Designing a nanobody against a bacterial carrier domain

The target is a carrier domain-containing protein from Gammaproteobacteria, and the sequence used may be just one domain of it.

Target sequence: MVNREIVMDYILSCLQDLVKNGVEIKPDSDLVNDLGLESIKVMDLLMMLEDRFDISIPINILLDVKTPAQLMETLLPWLENN

Starting nanobody: QVQLQESGGGLVQAGGSLRLSCAASGNTSGIRIMGWYRQAPGKEREFVAAIKRSGRTKYADSVKGRFTISRDNAKNTVYLQMNSLKPEDTAVYYCASINTGYWGQGTQVTVSS

In silico complex, binder last:
Amino acid sequence: MVNREIVMDYILSCLQDLVKNGVEIKPDSDLVNDLGLESIKVMDLLMMLEDRFDISIPINILLDVKTPAQLMETLLPWLENN
Amino acid sequence: QVQLQESGGGLVQAGGSLRLSCAASGNTSGIRIMGWYRQAPGKEREFVAAIKRSGRTKYADSVKGRFTISRDNAKNTVYLQMNSLKPEDTAVYYCASINTGYWGQGTQVTVSS
């Protein structure tokens, strides 16, 4: 069973590896503007999540995602329905 | 430390095909997701395709149906079969170990009209 806490914890863990050292990462941090992630790194994050949870997610859902919390919320239906 | 070496790039006419290879060496035990990115002159590097250790794949919309990614886990090698090539596919193609952050040096693909 996958729950919100497990998903959020994994997202934040992946971001610690993708974001420059010394940058504070919070669920409401803007992935691009606050965390400095290039779009390529956001794509990498998605693929790491797909790998971890064995799911496939359309790339276009990233168009509306700006924060780790939004990413988690966007992924939950895919984890429960797919 | 992981080393990634691309090969198979070159010049091809529109409508043609190329197959890129990427061999991983060194400490490869942590590699789970391998992929290809590309960068055309004056543009940002963009995602092309990825394959997970499970065999599950992902493609950019612009290459879907034309490109096929595959892997040979015994050889630690990932392949990108590129069919129906277009001038817009002209770029330097980079192999990446996505979950570990290692990159190859790139191989040039040029598609002439």

The site is a mostly helical surface where the target's Ile40, Met43, Met47, Met48 and Ile59 lie among the acidic Asp44, Glu50, Asp51 and Asp54. Residues are numbered sequentially along each chain, not by an antibody scheme. All structures and binding outcomes here are computed, not measured. Each variant changes the nanobody and is compared with the best design so far.

What happens when Ile33 to Leu is paired with Ile98 to Phe? Ile33, in CDR1, rests on target Met47, Met48 and Asp51, and Ile98, in CDR3, on target Asp44 and Met47. Predicted binding is greatly reduced. The model cannot place the variant reliably, which suggests that shape matters at one or both positions, since both stay hydrophobic.

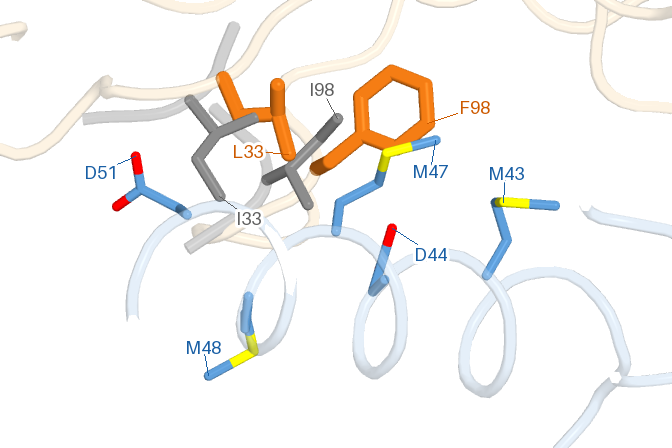
Ile33 to Leu and Ile98 to Phe near target Asp44, Met47, Met48 and Asp51, with old side chains gray, new ones orange and target residues blue. In every panel, a dashed line is a polar contact in that particular model; the text follows the consensus of the predictions, so the two can differ.

How does CDR1 respond to Arg32 to Tyr with Ile33 to Tyr? Arg32 forms a salt bridge with target Asp51, beside Ile33 on the methionines. This variant is far less likely to bind, by the model. No dependable complex emerges, and either the lost charge or the added bulk could be responsible.

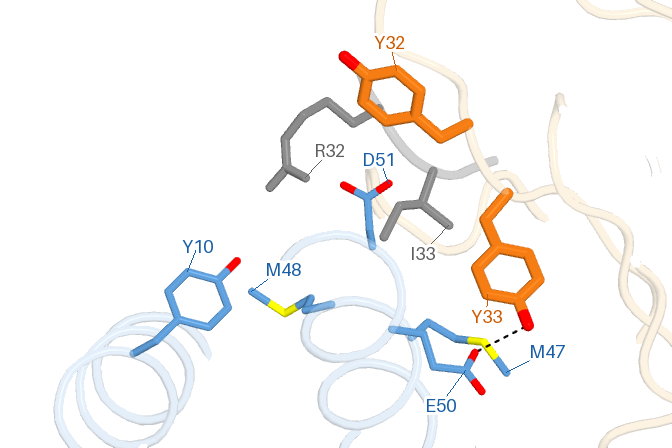
Arg32 to Tyr and Ile33 to Tyr near target Met47, Met48, Glu50 and Asp51.

What comes of Gly30 to Ala with Asn99 to Pro? Gly30, in CDR1, has no stable target contact, and Asn99, in CDR3, only grazes target Met48. Predicted binding is improved, and both changes are kept. Pro99 now lies against Met48, while Ala30 stays clear of the target. Proline's nonpolar ring plausibly suits methionine, and either change might stiffen its loop.

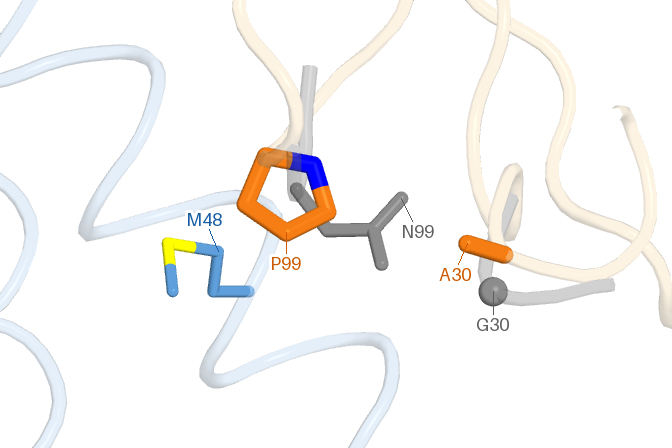
Asn99 to Pro and Gly30 to Ala, with target Met48.

What about Ile33 to Tyr with Ile98 to Phe? Ile33 now touches target Met47 and Asp51, and Ile98 touches target Asp44 and Met48. The pair is expected to reduce affinity sharply. The binding arrangement becomes uncertain, perhaps because two rings crowd a closely fitted surface.

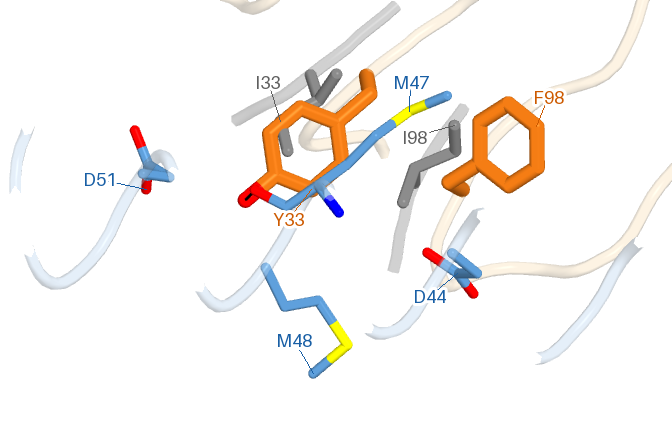
Ile33 to Tyr and Ile98 to Phe near target Asp44, Met47, Met48 and Asp51.

How do Arg56 to Val and Tyr59 to Arg fare in CDR2? Arg56 lies against target Asp54 and Ile55, with a salt bridge to Asp54 and hydrogen bonds to its backbone and Ser56. Tyr59 just brushes target Ile59. Predicted binding is reduced. Val56 makes no lasting contact, Arg59 remains marginal, and the nanobody's Lys52 loses touch with Asp51. The missing arginine bonds are the likeliest cause.

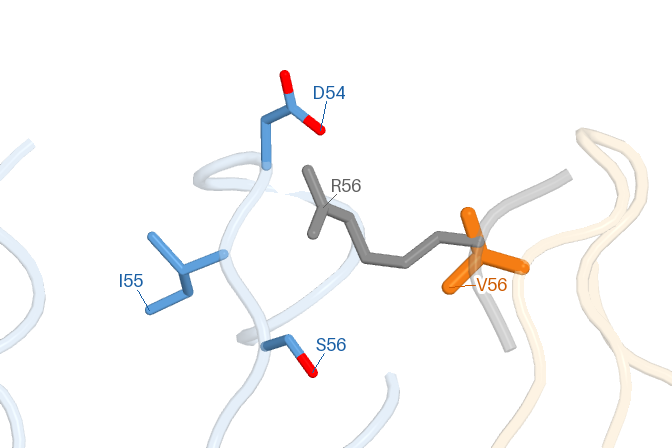
Arg56 to Val near target Asp54, Ile55 and Ser56.

What follows from Arg56 to Ile with Pro99 to Tyr? Arg56 holds the target's Asp54 loop, and Pro99 sits on target Met48. The model rates this variant much less likely to bind. It finds no convincing placement, possibly because contacts in two separate loops are disturbed at once.

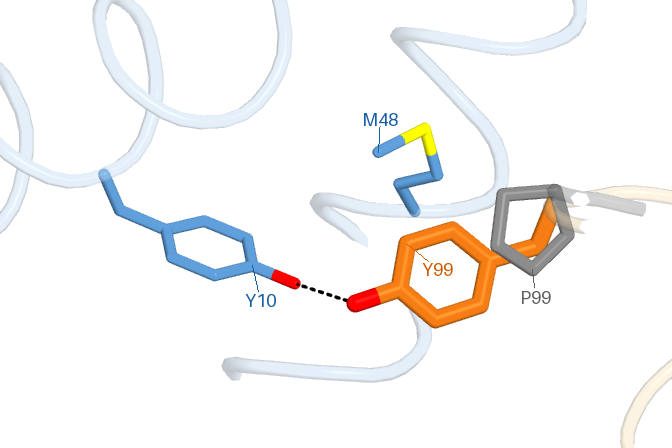
Pro99 to Tyr near target Tyr10 and Met48.

What does Lys52 to Phe do on its own? This CDR2 lysine lies against target Glu50 and Asp51 and forms a salt bridge with Glu50. The change is expected to enhance affinity greatly, and it is carried forward. Phe52 still touches both acids and also reaches target Met47. In the nanobody, Arg56 gains a hydrogen bond to the Glu50 backbone, Pro99 reaches Asp44 and Thr100 reaches Ile40, although Tyr37 loses its bond to Asp44. Covering methionine with a ring is probably worth more than an exposed salt bridge, especially as the nanobody's Lys58 also pairs with Glu50.

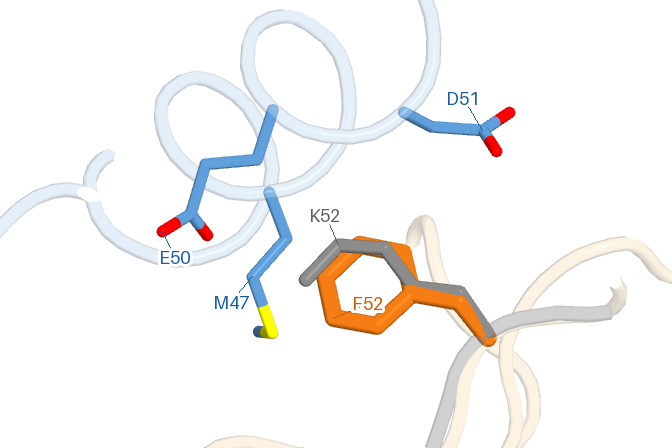
Lys52 to Phe near target Met47, Glu50 and Asp51.

What is the effect of Lys58 to Arg with Pro99 to His? Lys58, in CDR2, lies along target Met47, Glu50 and Ile59, with a salt bridge to Glu50 and a hydrogen bond to the Ile57 backbone. Pro99 touches target Asp44 and Met48. Predicted binding is reduced. Arg58 keeps both bonds but no longer nestles against Glu50 or Ile59. His99 leaves Asp44 and adds target Tyr10 and Asp51, while the nanobody's Phe47 loses Ile59 and Thr100 loses Ile40. The new contacts apparently do not repay the looser fit.

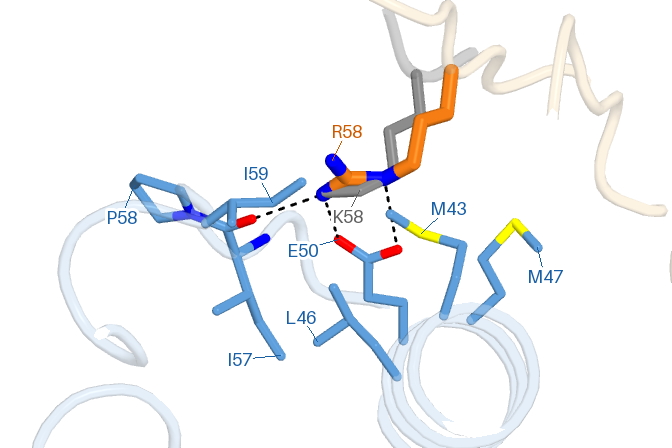
Lys58 to Arg near target Met47, Glu50, Ile57 and Ile59.

And Ile98 to Asp with Pro99 to Asn? Between them, these CDR3 residues cover target Asp44, Met47 and Met48. A large fall in affinity is predicted. The model settles on no clear complex. Asp98 would put a negative charge near Asp44, and both changes remove nonpolar cover from the methionines.

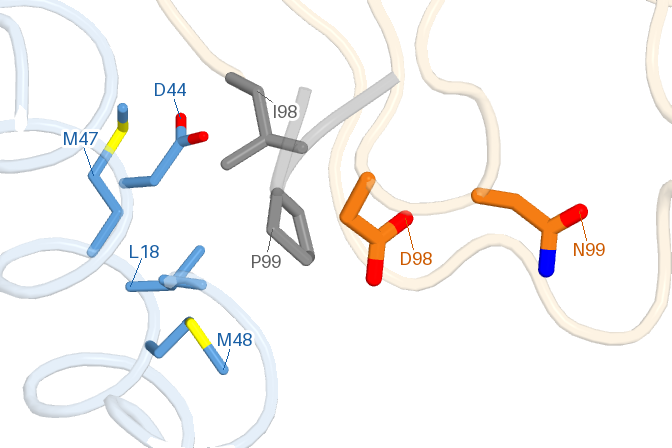
Ile98 to Asp and Pro99 to Asn, laid onto the earlier design's pose, near target Asp44, Met47 and Met48.

Where do Phe52 to Trp and Pro99 to His lead? Phe52 spans target Met47, Glu50 and Asp51, and Pro99 spans target Asp44 and Met48. Predicted binding is strongly reduced. Trp52 loses Asp51, His99 keeps only Met48, and the nanobody's Arg56 no longer lies against Asp54 and Ile55. The larger ring may displace its neighbor, though the histidine could share the blame.

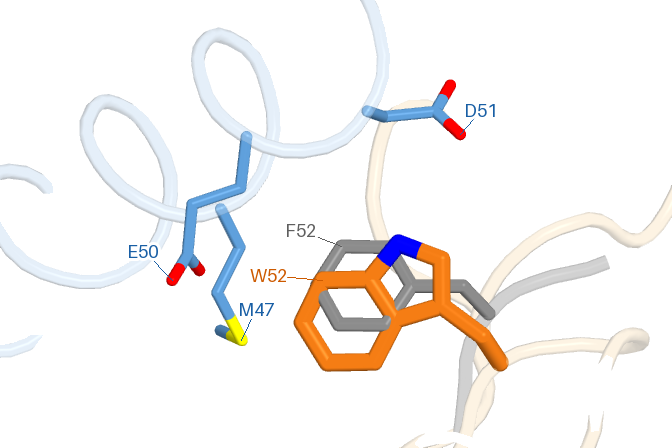
Phe52 to Trp near target Met47, Glu50 and Asp51.

What results from Thr28 to Ile in CDR1 with Gly101 to Arg in CDR3? Neither original residue touches the target consistently. The variant is more likely to bind, by the model, and becomes the best design so far. Neither new residue makes a steady contact, so contacts do not explain the gain. Altered loop shape or long-range attraction to the acidic site is possible.

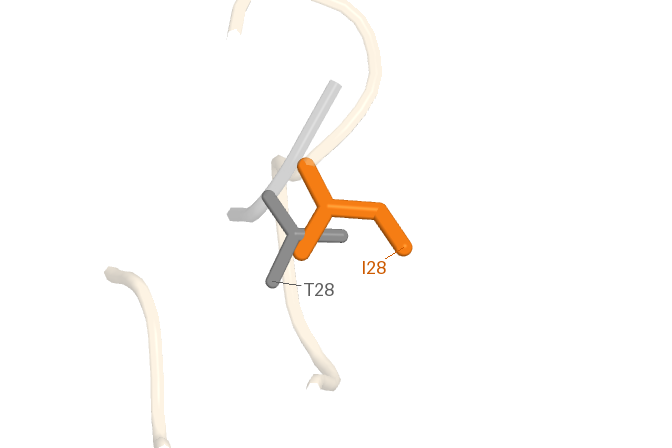
Thr28 to Ile, with no target residue close enough to be drawn.

How does Thr100 to Glu fare alone? This CDR3 threonine touches target Ile40 and Asp44 and hydrogen bonds to Asp44, while its backbone bonds to target Lys41 and Asp44. The change is expected to reduce affinity. Glu100 gains a salt bridge with Lys41 but gives up the threonine's contacts and sits close to Asp44. Repulsion and the lost bonds probably outweigh the new charge pair.

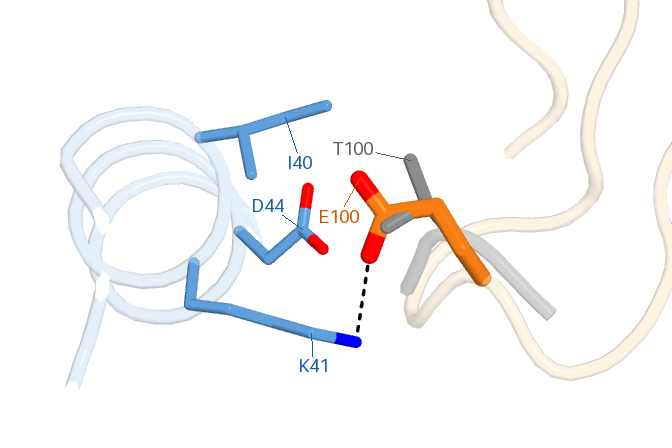
Thr100 to Glu near target Ile40, Lys41 and Asp44.

What if Lys58 to Arg comes with Pro99 to Ser? Lys58 runs across target Met47, Glu50 and Ile59, and Pro99 rests on target Asp44 and Met48. Predicted binding is much reduced. Arg58 again keeps its bonds but loses Ile59, and Ser99 hardly reaches Met48. The nanobody's Thr100 loses Ile40 and its bond to Lys41, suggesting that proline helps hold CDR3 in place.

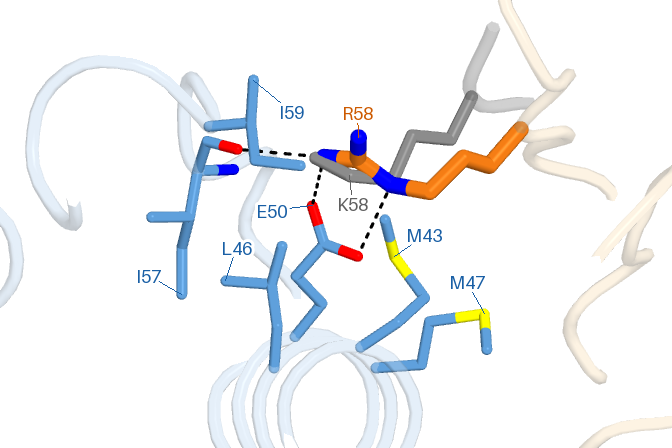
Lys58 to Arg near target Met43, Met47, Glu50, Ile57 and Ile59.

What do Arg56 to Leu and Pro99 to Lys bring? Arg56 now bonds to the backbone of target Glu50 and Ile55 and pairs with Asp54, while Pro99 touches target Asp44 and Met48. By the model, binding is far less likely. No trustworthy structure results. Leucine cannot make arginine's bonds, and a flexible lysine may replace proline poorly.

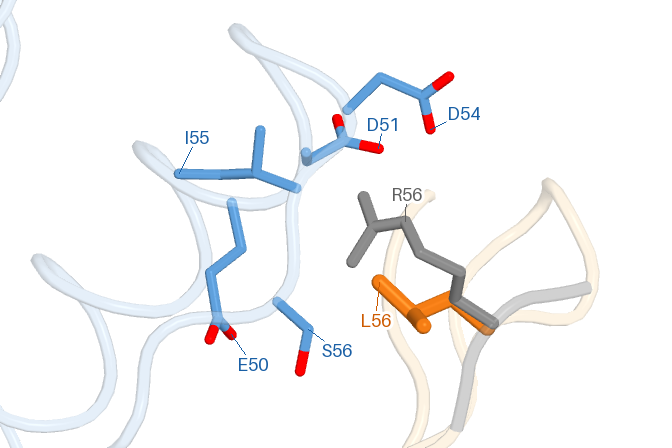
Arg56 to Leu near target Glu50, Asp54, Ile55 and Ser56.

How about Phe52 to Leu with Lys58 to Arg? Both original residues touch target Met47 and Glu50, with Phe52 also on Asp51 and Lys58 on Ile59. Expected affinity drops steeply. Leu52 touches only the two acids, and Arg58 trades Ile59 for target Met43. The nanobody's Ile33 and Ala50 gain methionine contacts, but its Arg32 fits less closely against Asp51 and its Arg56 loses the bond to Glu50. Leucine seems too small to stand in for the ring.

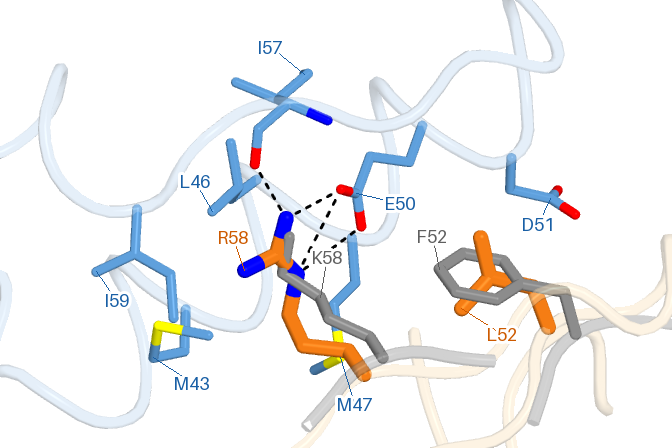
Phe52 to Leu and Lys58 to Arg near target Met43, Met47, Glu50, Asp51 and Ile59.

What does Arg32 to Trp do by itself? Arg32 lies against target Asp51 and forms a salt bridge with it. Predicted binding is reduced. Trp32 scarcely touches Asp51, and the neighboring Ile33 loses target Met47. This position appears to need the charge pair more than a large ring.

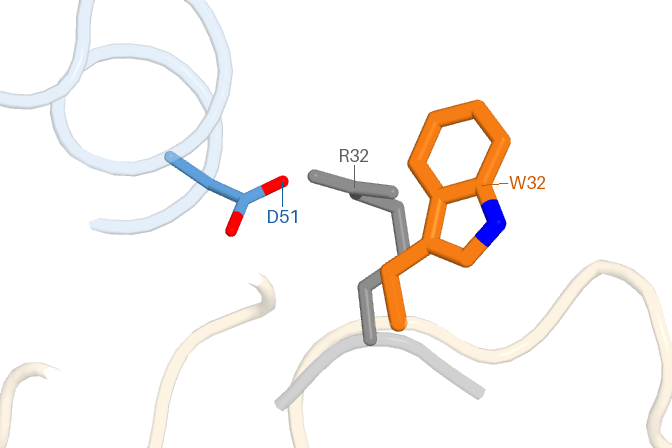
Arg32 to Trp near target Asp51.

What happens with Phe52 to Leu and Thr100 to Ser? Phe52 covers target Met47, Glu50 and Asp51, and Thr100 engages target Ile40, Lys41 and Asp44. The variant is much less likely to bind, by the model. Leu52 again misses Met47, and Ser100 makes no stable contact despite keeping a hydroxyl. Threonine's methyl group may help seat the loop against Ile40.

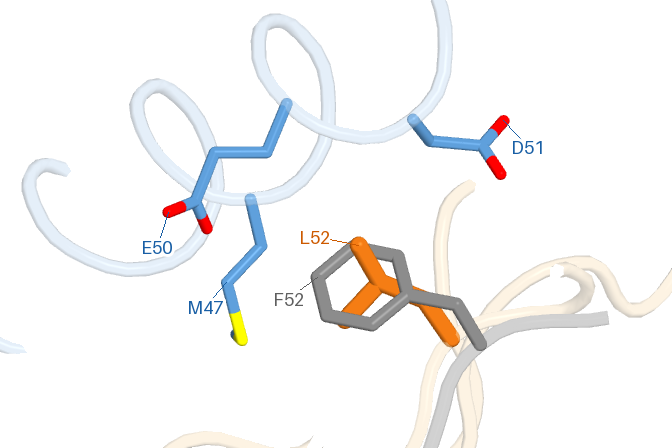
Phe52 to Leu near target Met47, Glu50 and Asp51.

What is the result of Phe52 to Met with Arg56 to Ile? Phe52 sits on target Met47, Glu50 and Asp51, and Arg56 bonds to target Glu50, Asp54 and Ile55. The pair is expected to reduce affinity substantially. Met52 touches the same three residues, while Ile56 lies against Asp54 and Ile55 with no salt bridge or hydrogen bonds. Those missing bonds are the likelier cause, though methionine's flexibility may contribute.

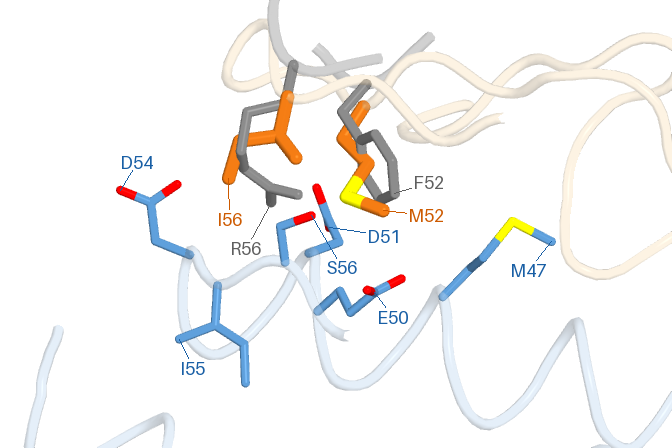
Phe52 to Met and Arg56 to Ile near target Met47, Glu50, Asp51, Asp54 and Ile55.

The best design overall combines Thr28 to Ile, Gly30 to Ala, Lys52 to Phe, Asn99 to Pro and Gly101 to Arg. Its interface is modelled with confidence, and its predicted binding is greatly improved over the start.

Final nanobody: QVQLQESGGGLVQAGGSLRLSCAASGNISAIRIMGWYRQAPGKEREFVAAIFRSGRTKYADSVKGRFTISRDNAKNTVYLQMNSLKPEDTAVYYCASIPTRYWGQGTQVTVSS

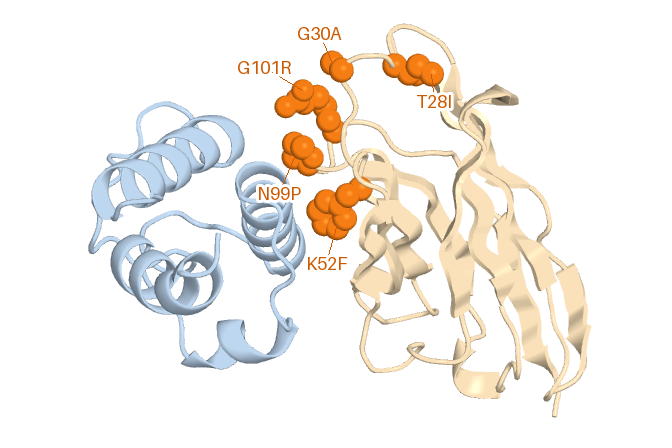
The whole final complex, with the target pale blue, the nanobody pale orange and the side chains that differ from the start as orange spheres.

The predictions favor close nonpolar cover over the target's methionines, bordered by positive charges. In the nanobody, Phe52 has the clearest support, lying on target Met47 with Ile33, Ile98 and the framework's Phe47. Pro99 covers target Met48, and Thr100 supplies a small branched, hydrogen-bonding residue at target Ile40, Lys41 and Asp44. Around them, the nanobody's Arg32 pairs with Asp51, Arg56 with Asp54, and Lys58 with Glu50.

The predictions disfavor acidic side chains near target Asp44 and uncharged replacements for the nanobody's Arg32 or Arg56. They also weigh against rings at binder positions 33 and 98, arginine at 58, and replacing Phe52 or Pro99, although much of that evidence comes from paired changes.